# Mutations in a minibinder against the flagellar secretion chaperone FliS

The binder covers a largely helical surface of the flagellar secretion chaperone FliS, where exposed methionine, isoleucine, leucine and valine side chains lie among acidic residues and an arginine. The 75-residue minibinder meets this surface with its first and third helices and the loop after helix 1.

Target sequence: MSNGLTAYRNVQSKAQAETADPYKLIQLLFQELMVSLARVKGCMERNQPDQKGDQISHCIEILMALDSSLNVEAGGELAENLRSLYRYSVQQLLAAGPENSLDKVTEVIGLMKSIREAWDGIGKQAPAPLPKVDQQSSAGVSGHA

Starting binder sequence: DLQARFRRMLRRLIHGSGRAPSAEEVAAEVAEFREILEAEARSPDFDEEIRRWIVRLDEIGDQLIEIAEAAERQQ

This is the structural model for those sequences.
């Protein structure tokens, strides 16, 4: 009951119960993010400002967890690029709420789809698809699967 | 529920001004939330999760402020 608002925490708990694979945890976070972004879009289209605010805040929370997980000092250009994309996405969402901007939400959805699709492909090739030192070397291996 | 309270703080930042929150507004909201959590952590009845949340808020708050600062540089 009190846990109905903790989708990020639920994803963390589920990932630990189902797998120790850090790649799977990241996939689950992106899945939850995409659901929440779609809900933001729906709330804007239906003029539901309270639900819009709740869902935008949830999206920002997930993005900041992803940003916090990056090892930028060790992860090189890939980690820096991901950090920039996560932070740009948060910036866009902070503005999308007050502006009621579907365009900004739609842009973030597209960016996150591209990143999630890359993560799905990397997970098939790499044992640890997190954007860290190991992920950086894994990301360069095949590139095109 | 601490995550619901954090989301409420974020909702205040994105509520109805017609523009993105300034870095000063973000910093003020983060500081206020942190002060509230720190006061609750001093209570003998506090939930231990509050201490974990204070640590998380320090990380997340710095990130939010940096993002708002970057947005202001683009304006």
């Amino acid at each position: 009951m009190s846990n109905g608002l903790t989708a990020y925490r639920n994803v963390q708990s589920k990932a630990q119960a189902e797998t120790a694979d850090p790649y799977k945890l990241i996939q689950l976070l992106f899945q939850e993010l995409m659901v929440s972004l779609a809900r933001v879009k729906g709330c804007m289209e239906r003029n539901q400002p309270d639900q819009k605010g709740d869902q935008i805040s949830h999206c920002i929370e997930i993005l900041m967890a992803l940003d916090s997980s990056l090892n930028v000092e060790a992860g090189g250009e890939l980690a820096e690029n991901l950090r920039s994309l996560y932070r740009y996405s948060v910036q866009q969402l902070l503005a999308a709420g007050p502006e009621n901007s579907l365009d900004k939400v739609t842009e973030v959805i597209g960016l996150m789809k591209s990143i999630r699709e890359a993560w799905d492909g990397i997970g098939k090739q790499a044992p640890a698809p997190l954007p860290k030192v190991d992920q950086q070397s894994s990301a360069g291996v095949s590139g095109h699967a | 529920d601490l995550q619901a309270r954090f989301r409420r703080m974020l909702r205040r930042l994105i509520h109805g001004s017609g523009r993105a929150p300034s870095a000063e507004e973000v910093a003020a909201e983060v500081a206020e939330f942190r002060e509230i959590l720190e006061a609750e952590a001093r209570s003998p009845d506090f939930d231990e999760e509050i201490r974990r949340w204070i640590v998380r808020l320090d990380e997340i708050g710095d990130q939010l402020i940096e993002i708002a600062e970057a947005a202001e540089r683009q304006q």

All structures and binding effects described here are computed predictions, and none is measured. Each step mutates the parent, the best design up to that point, and mutated positions always belong to the binder.

## 1. Arg7Trp and Ile67Leu

Arg7, in helix 1, forms a salt bridge with target Glu61 and touches target Leu5. Ile67, in helix 3, rests against target Arg87, Val90 and Gln91. With Arg7Trp and Ile67Leu swapped in, the design ends up a weaker binder in the prediction, and the parent stays. No reliable pose emerges. The lost charge pair or the altered side-chain branching could be responsible.

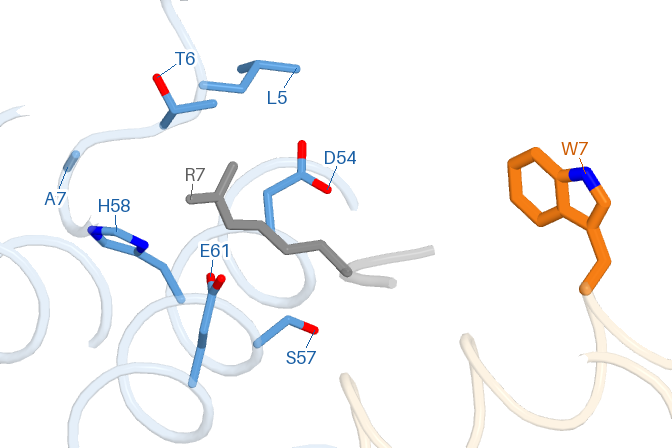
Arg7Trp is overlaid on the parent's pose, with the old side chain gray, the new one orange, and target residues including Leu5 and Glu61 blue. Each close-up shows one of several predicted models, with close polar atoms joined by dashes; the text goes by what most predictions agree on, which may be fewer bonds.

## 2. Leu10Phe and Leu64Phe

Leu10, in helix 1, lies against target Ser57 and Ile60, while Leu64, in helix 3, meets target Met64. If both become phenylalanine, the binder is predicted to bind less strongly. Its placement is uncertain, and one or both rings may be too bulky.

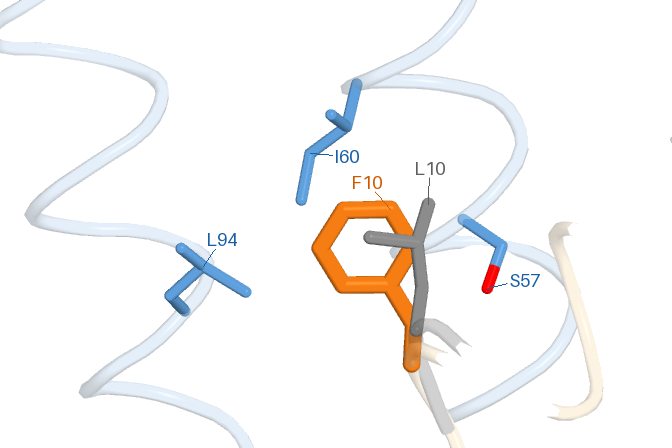
Leu10Phe appears with target Ser57, Ile60 and Leu94.

## 3. Leu64Lys

This step changes only binder Leu64, the neighbor of target Met64. Under Leu64Lys, predicted binding is worse. No dependable complex results, but a charged amine is plausibly a poor partner for nonpolar methionine.

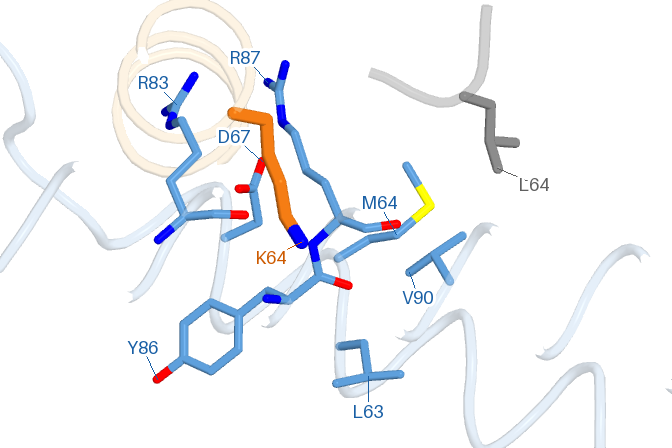
Leu64Lys is overlaid on the parent's pose near target Met64, Asp67 and Arg87.

## 4. Gln63Asp and Ala70Glu

In helix 3, Gln63 touches target Met64 and hydrogen-bonds to target Asp67, while Ala70 has no persistent target contact. The Gln63Asp and Ala70Glu variant shows improved predicted binding and becomes the parent.

Asp63 forms a salt bridge with target Arg87, which may outweigh both its closeness to the like-charged target Asp67 and a lost hydrogen bond between binder Gln74 and target Gln91. Glu70 only grazes that same target glutamine. The share due to each mutation is unknown.

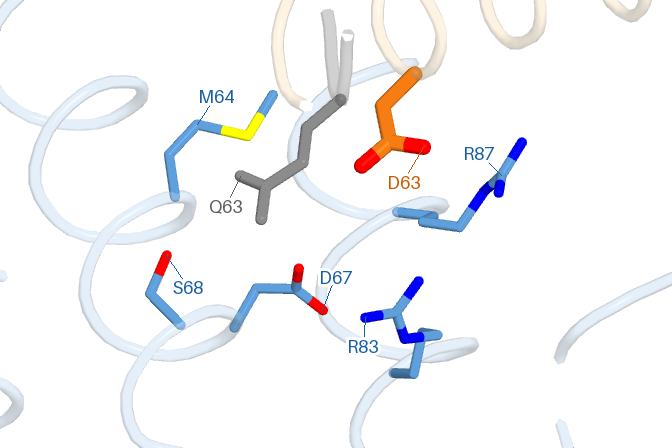
Gln63Asp appears with target Met64, Asp67 and Arg87.

## 5. Arg7Tyr

In the new parent, Arg7 pairs with target Glu61, lies against target Ser57 and His58, and hydrogen-bonds to that serine through its backbone. With Arg7Tyr swapped in, the design is predicted to end up a much weaker binder. It has no well-defined pose. Neutral tyrosine cannot keep the salt bridge, a likely reason for the loss.

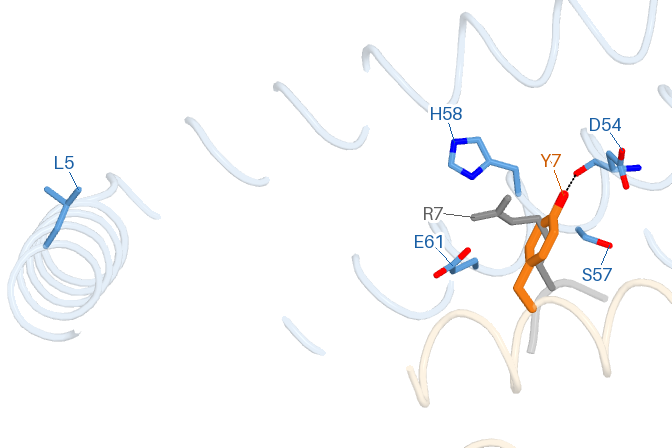
Arg7Tyr appears with target Ser57, His58 and Glu61.

## 6. Arg7Tyr and Arg19Tyr

The same replacement of Arg7, the partner of target Glu61, now accompanies Arg19Tyr, at a loop position that brushes target Pro98. If the binder carries both, it is expected to bind far less strongly. The pose is again unresolved, and step 5 suggests that Arg7Tyr is enough to cause the decline.

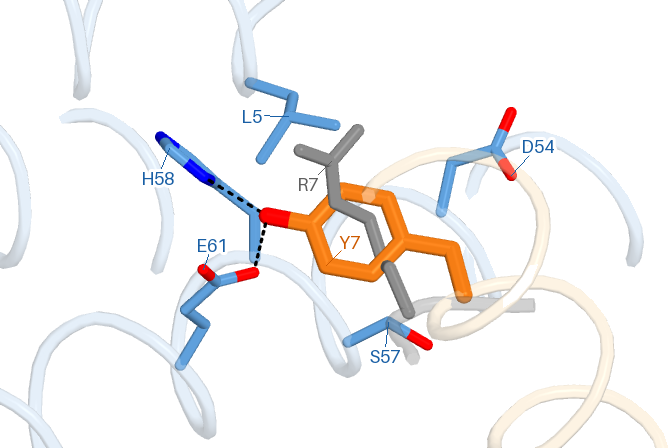
Arg7Tyr appears with target Leu5, Asp54 and Glu61.

## 7. Ala20Ser and Leu64Phe

Loop residue Ala20 sits against target Ala95, and binder Leu64 against target Met64. Under Ala20Ser and Leu64Phe, computed binding is far worse, with no trustworthy pose. Added polarity in the loop or added bulk in helix 3 could disturb these nonpolar contacts.

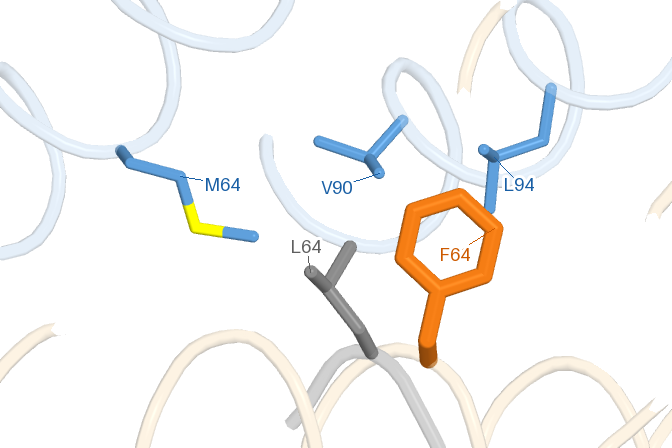
Leu64Phe is overlaid on the parent's pose near target Met64, Val90 and Leu94.

## 8. Gln3Glu and Trp53Glu

Gln3, early in helix 1, lightly contacts target Glu61, and Trp53, in helix 3, has no lasting target contact. The Gln3Glu and Trp53Glu variant shows greatly improved predicted binding, and both mutations carry forward.

Glu3 rests against target Thr6, Glu53 still has no steady partner, and binder Arg7 loses contact with target His58. These contacts do not explain so large a gain. Replacing a possibly exposed tryptophan with a charged residue might benefit the binder itself, but neither mutation is tested alone.

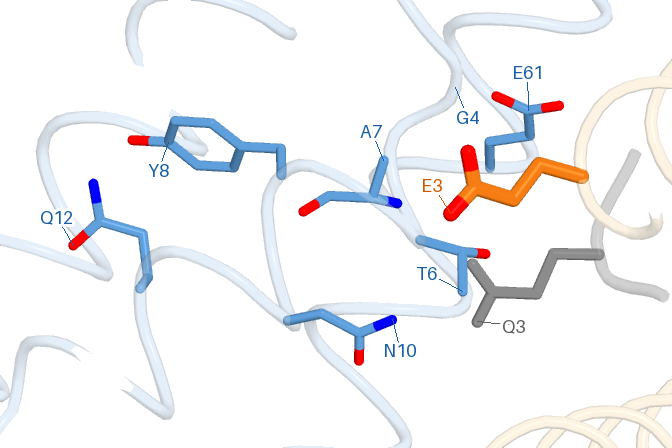
Gln3Glu appears with target Thr6, Tyr8 and Glu61.

## 9. Ile14Ser

Ile14, in helix 1, nestles among target Gly53, Ile56 and Leu94. Swapping in Ile14Ser leaves a much weaker binder in the model. Of those contacts, serine keeps only target Ile56. Target Glu61 now packs against binder Leu10 instead of Arg7, and binder Glu53 gains a salt bridge to target Arg9. The small, polar serine probably leaves a hydrophobic patch underfilled.

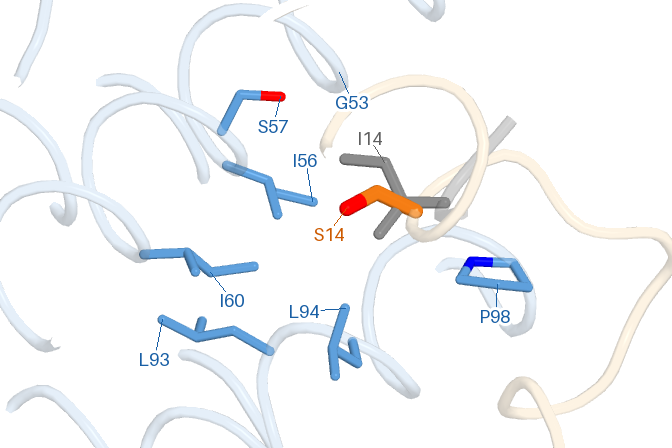
Ile14Ser appears with target Gly53, Ile56 and Leu94.

## 10. Leu57Ser and Ile67Arg

In helix 3, Leu57 makes no consistent target contact, whereas Ile67 now touches target Met64, Arg87, Val90 and Gln91. If mutated by Leu57Ser and Ile67Arg, the binder is predicted to bind much less strongly. It cannot be placed reliably. Arginine may be repelled by target Arg87, and serine may weaken the binder's own packing.

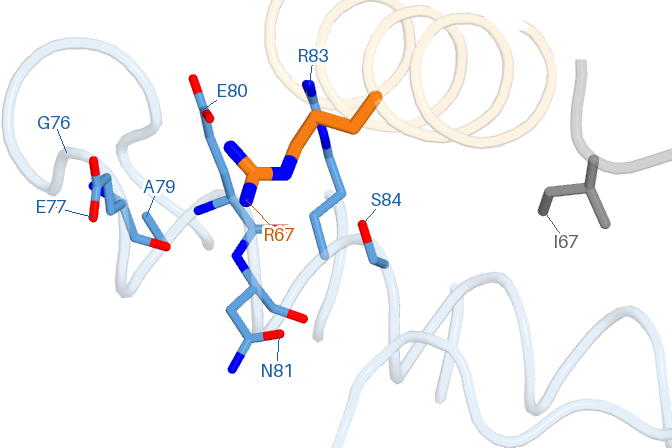
Ile67Arg is overlaid on the parent's pose, with target Glu80, Arg83 and Ser84 drawn.

## 11. Ile67Ala

Here Ile67 alone is shortened, at its contact with target Met64, Arg87, Val90 and Gln91. Under Ile67Ala, modelled binding is far worse. No convincing pose remains, probably because a methyl group cannot span the surface that isoleucine covers.

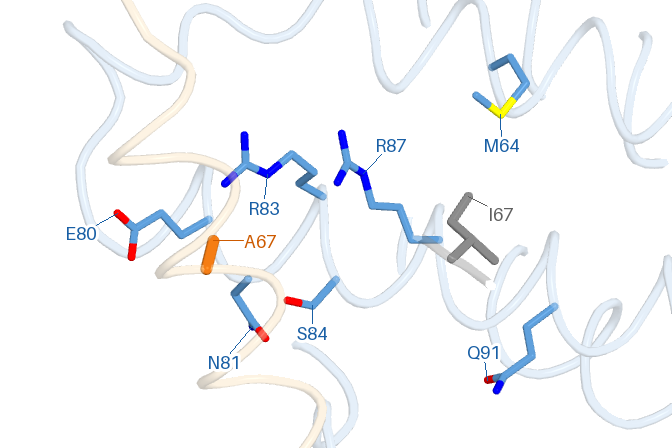
Ile67Ala is overlaid on the parent's pose near target Met64, Arg87 and Gln91.

## 12. Leu13Met

Leu13, in helix 1, makes only glancing contact with target Pro98. The Leu13Met variant shows sharply reduced predicted binding and no settled pose. Such a marginal contact does not explain the result, although leucine may help position the neighboring loop.

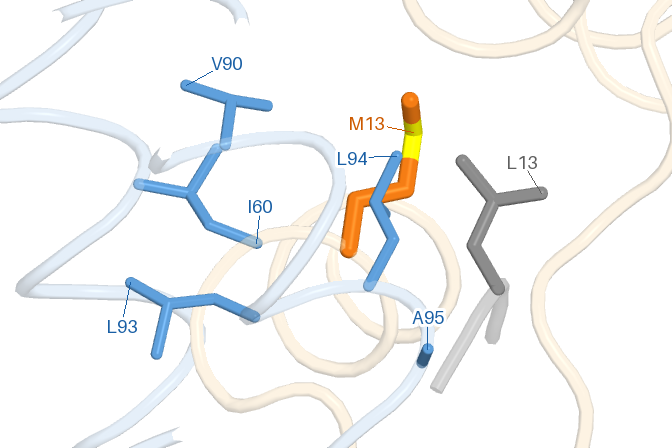
Leu13Met is overlaid on the parent's pose near target Ile60, Leu93 and Leu94.

## 13. Gly18Leu and Leu64Val

Loop residue Gly18 shares a backbone-to-backbone hydrogen bond with target Pro98, and binder Leu64 contacts target Met64. With Gly18Leu and Leu64Val swapped in, the design ends up a far weaker predicted binder. Its bound arrangement is unclear. The loop may need glycine's backbone freedom, or the shorter valine may fit poorly against the methionine.

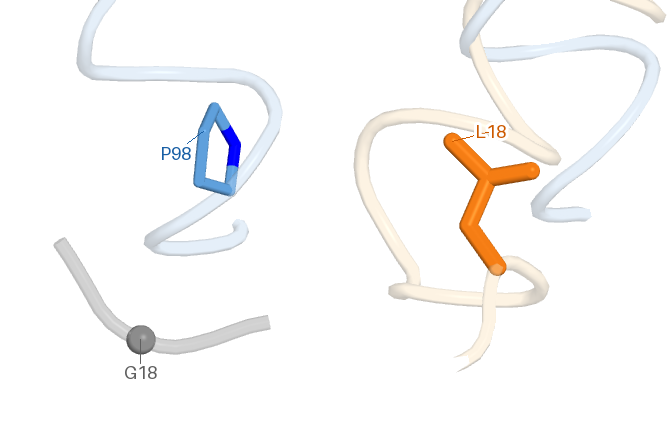
Gly18Leu is overlaid on the parent's pose beside target Pro98.

## 14. Leu13Lys and Ile60Thr

Leu13 skims target Pro98, and binder Ile60, in helix 3, leans on target Met64. If the binder takes Leu13Lys and Ile60Thr, it is expected to bind far less strongly. No reliable complex is obtained. Both mutations make nonpolar positions more polar, and either could disrupt packing.

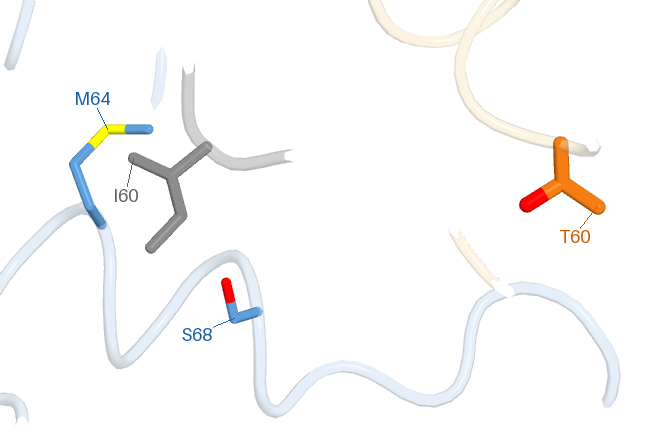
Ile60Thr is overlaid on the parent's pose near target Met64 and Ser68.

## 15. Gly18Asn and Gln74Asn

Gly18 holds its backbone hydrogen bond to target Pro98, while Gln74, at the end of helix 3, just reaches target Gln91. Under Gly18Asn and Gln74Asn, predicted binding is worse.

Asn18 only brushes target Pro98 and Glu99, Asn74 has no stable contact, and binder Arg7 loses its packing and salt bridge with target Glu61. These losses apparently outweigh a new salt bridge from binder Glu3 to target Arg9 and a backbone hydrogen bond from binder Ile67 to target Gln91.

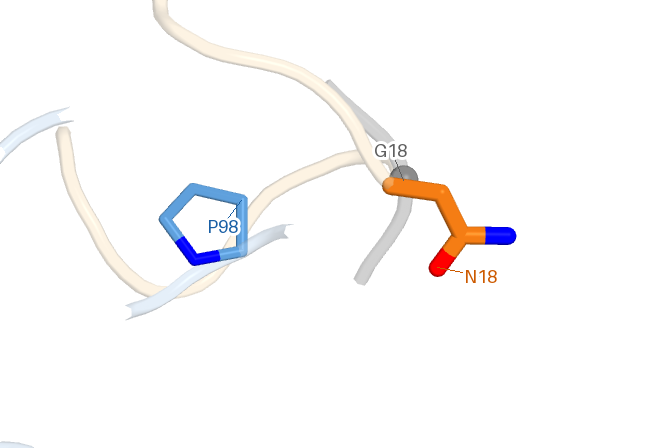
Gly18Asn appears with target Pro98.

## 16. Leu57Thr

Leu57 sits in helix 3 without regularly touching the target. The Leu57Thr variant shows greatly reduced computed binding. Thr57 likewise lacks a steady contact, and binder Arg7 gains one with target Asp54, so the interface offers no clear explanation. Threonine is more polar and less favorable in helices, and may destabilize the binder's fold.

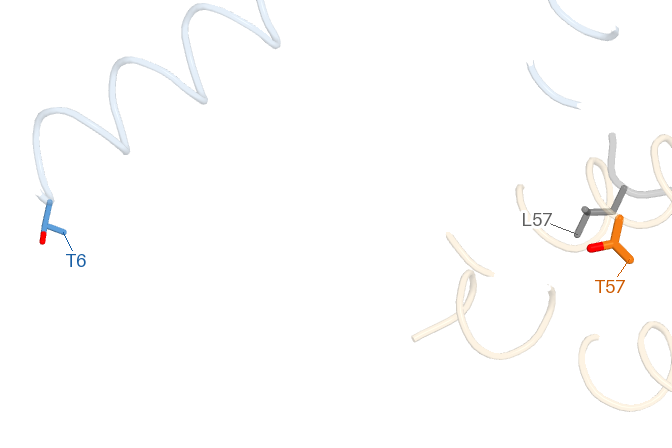
Leu57Thr appears with target Thr6.

## 17. Ile60Trp

Binder Ile60 contacts only Met64 on the target. With Ile60Trp swapped in, the design ends up a stronger binder in the prediction, and the mutation is kept. Trp60 lies across target Glu61, Met64 and Ala65 and hydrogen-bonds to target Ser68, while binder Phe6 gains contact with target Met64. The indole likely suits this site by combining a broad nonpolar face with a hydrogen-bond donor.

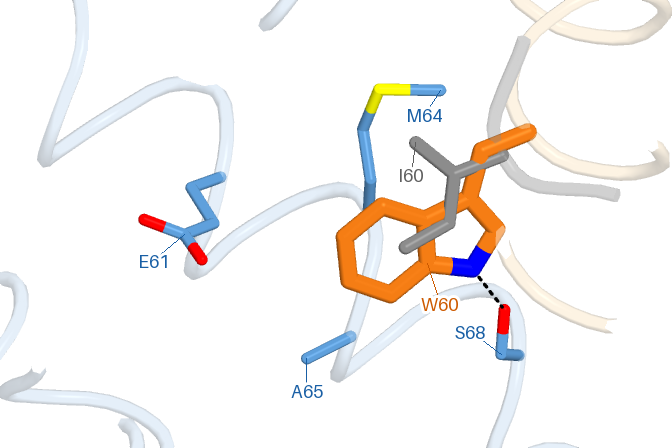
Ile60Trp appears with target Glu61, Met64, Ala65 and Ser68.

## The best design and what FliS favors

The best design of the series carries Gln3Glu, Trp53Glu, Ile60Trp, Gln63Asp and Ala70Glu. Its predicted binding is far better than that of the starting design, and its interface is modelled with confidence.

Final binder sequence: DLEARFRRMLRRLIHGSGRAPSAEEVAAEVAEFREILEAEARSPDFDEEIRREIVRLDEWGDDLIEIAEEAERQQ

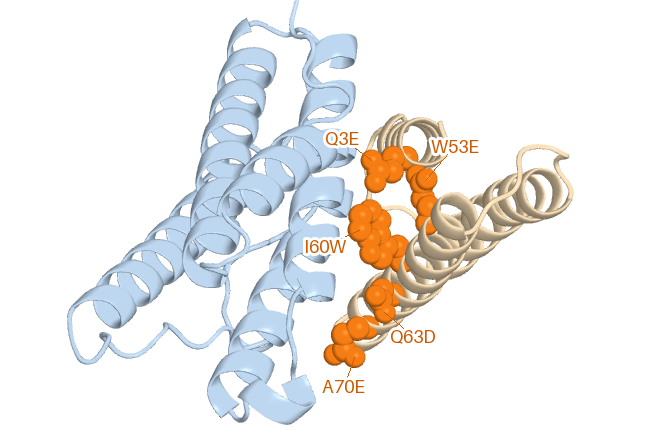
The whole final complex shows the target in pale blue and the binder in pale orange, with side chains that differ from the start as orange spheres.

In helix 1, the predictions favor positive charges beside aliphatic side chains. Binder Arg7 pairs with target Glu61, and binder Arg11, never varied, with target Asp50 and Asp54. Binder Leu10 covers target Ile60, and binder Ile14 fills the patch at target Ile56 and Leu94.

In helix 3, they favor tryptophan at position 60 and leucine at 64 around target Met64, with isoleucine at 67 against target Val90. Acidic residues at binder positions 63 and 66 pair with target Arg87. Binder Asp63 with Glu70, and Glu3 with Glu53, are supported only as pairs.

The predictions disfavor tyrosine at binder position 7, serine at 14, lysine at 64 and alanine at 67. They also favor keeping binder Leu13 and Leu57 despite little or no target contact and, on the weaker evidence of paired mutations, Gly18 in the loop.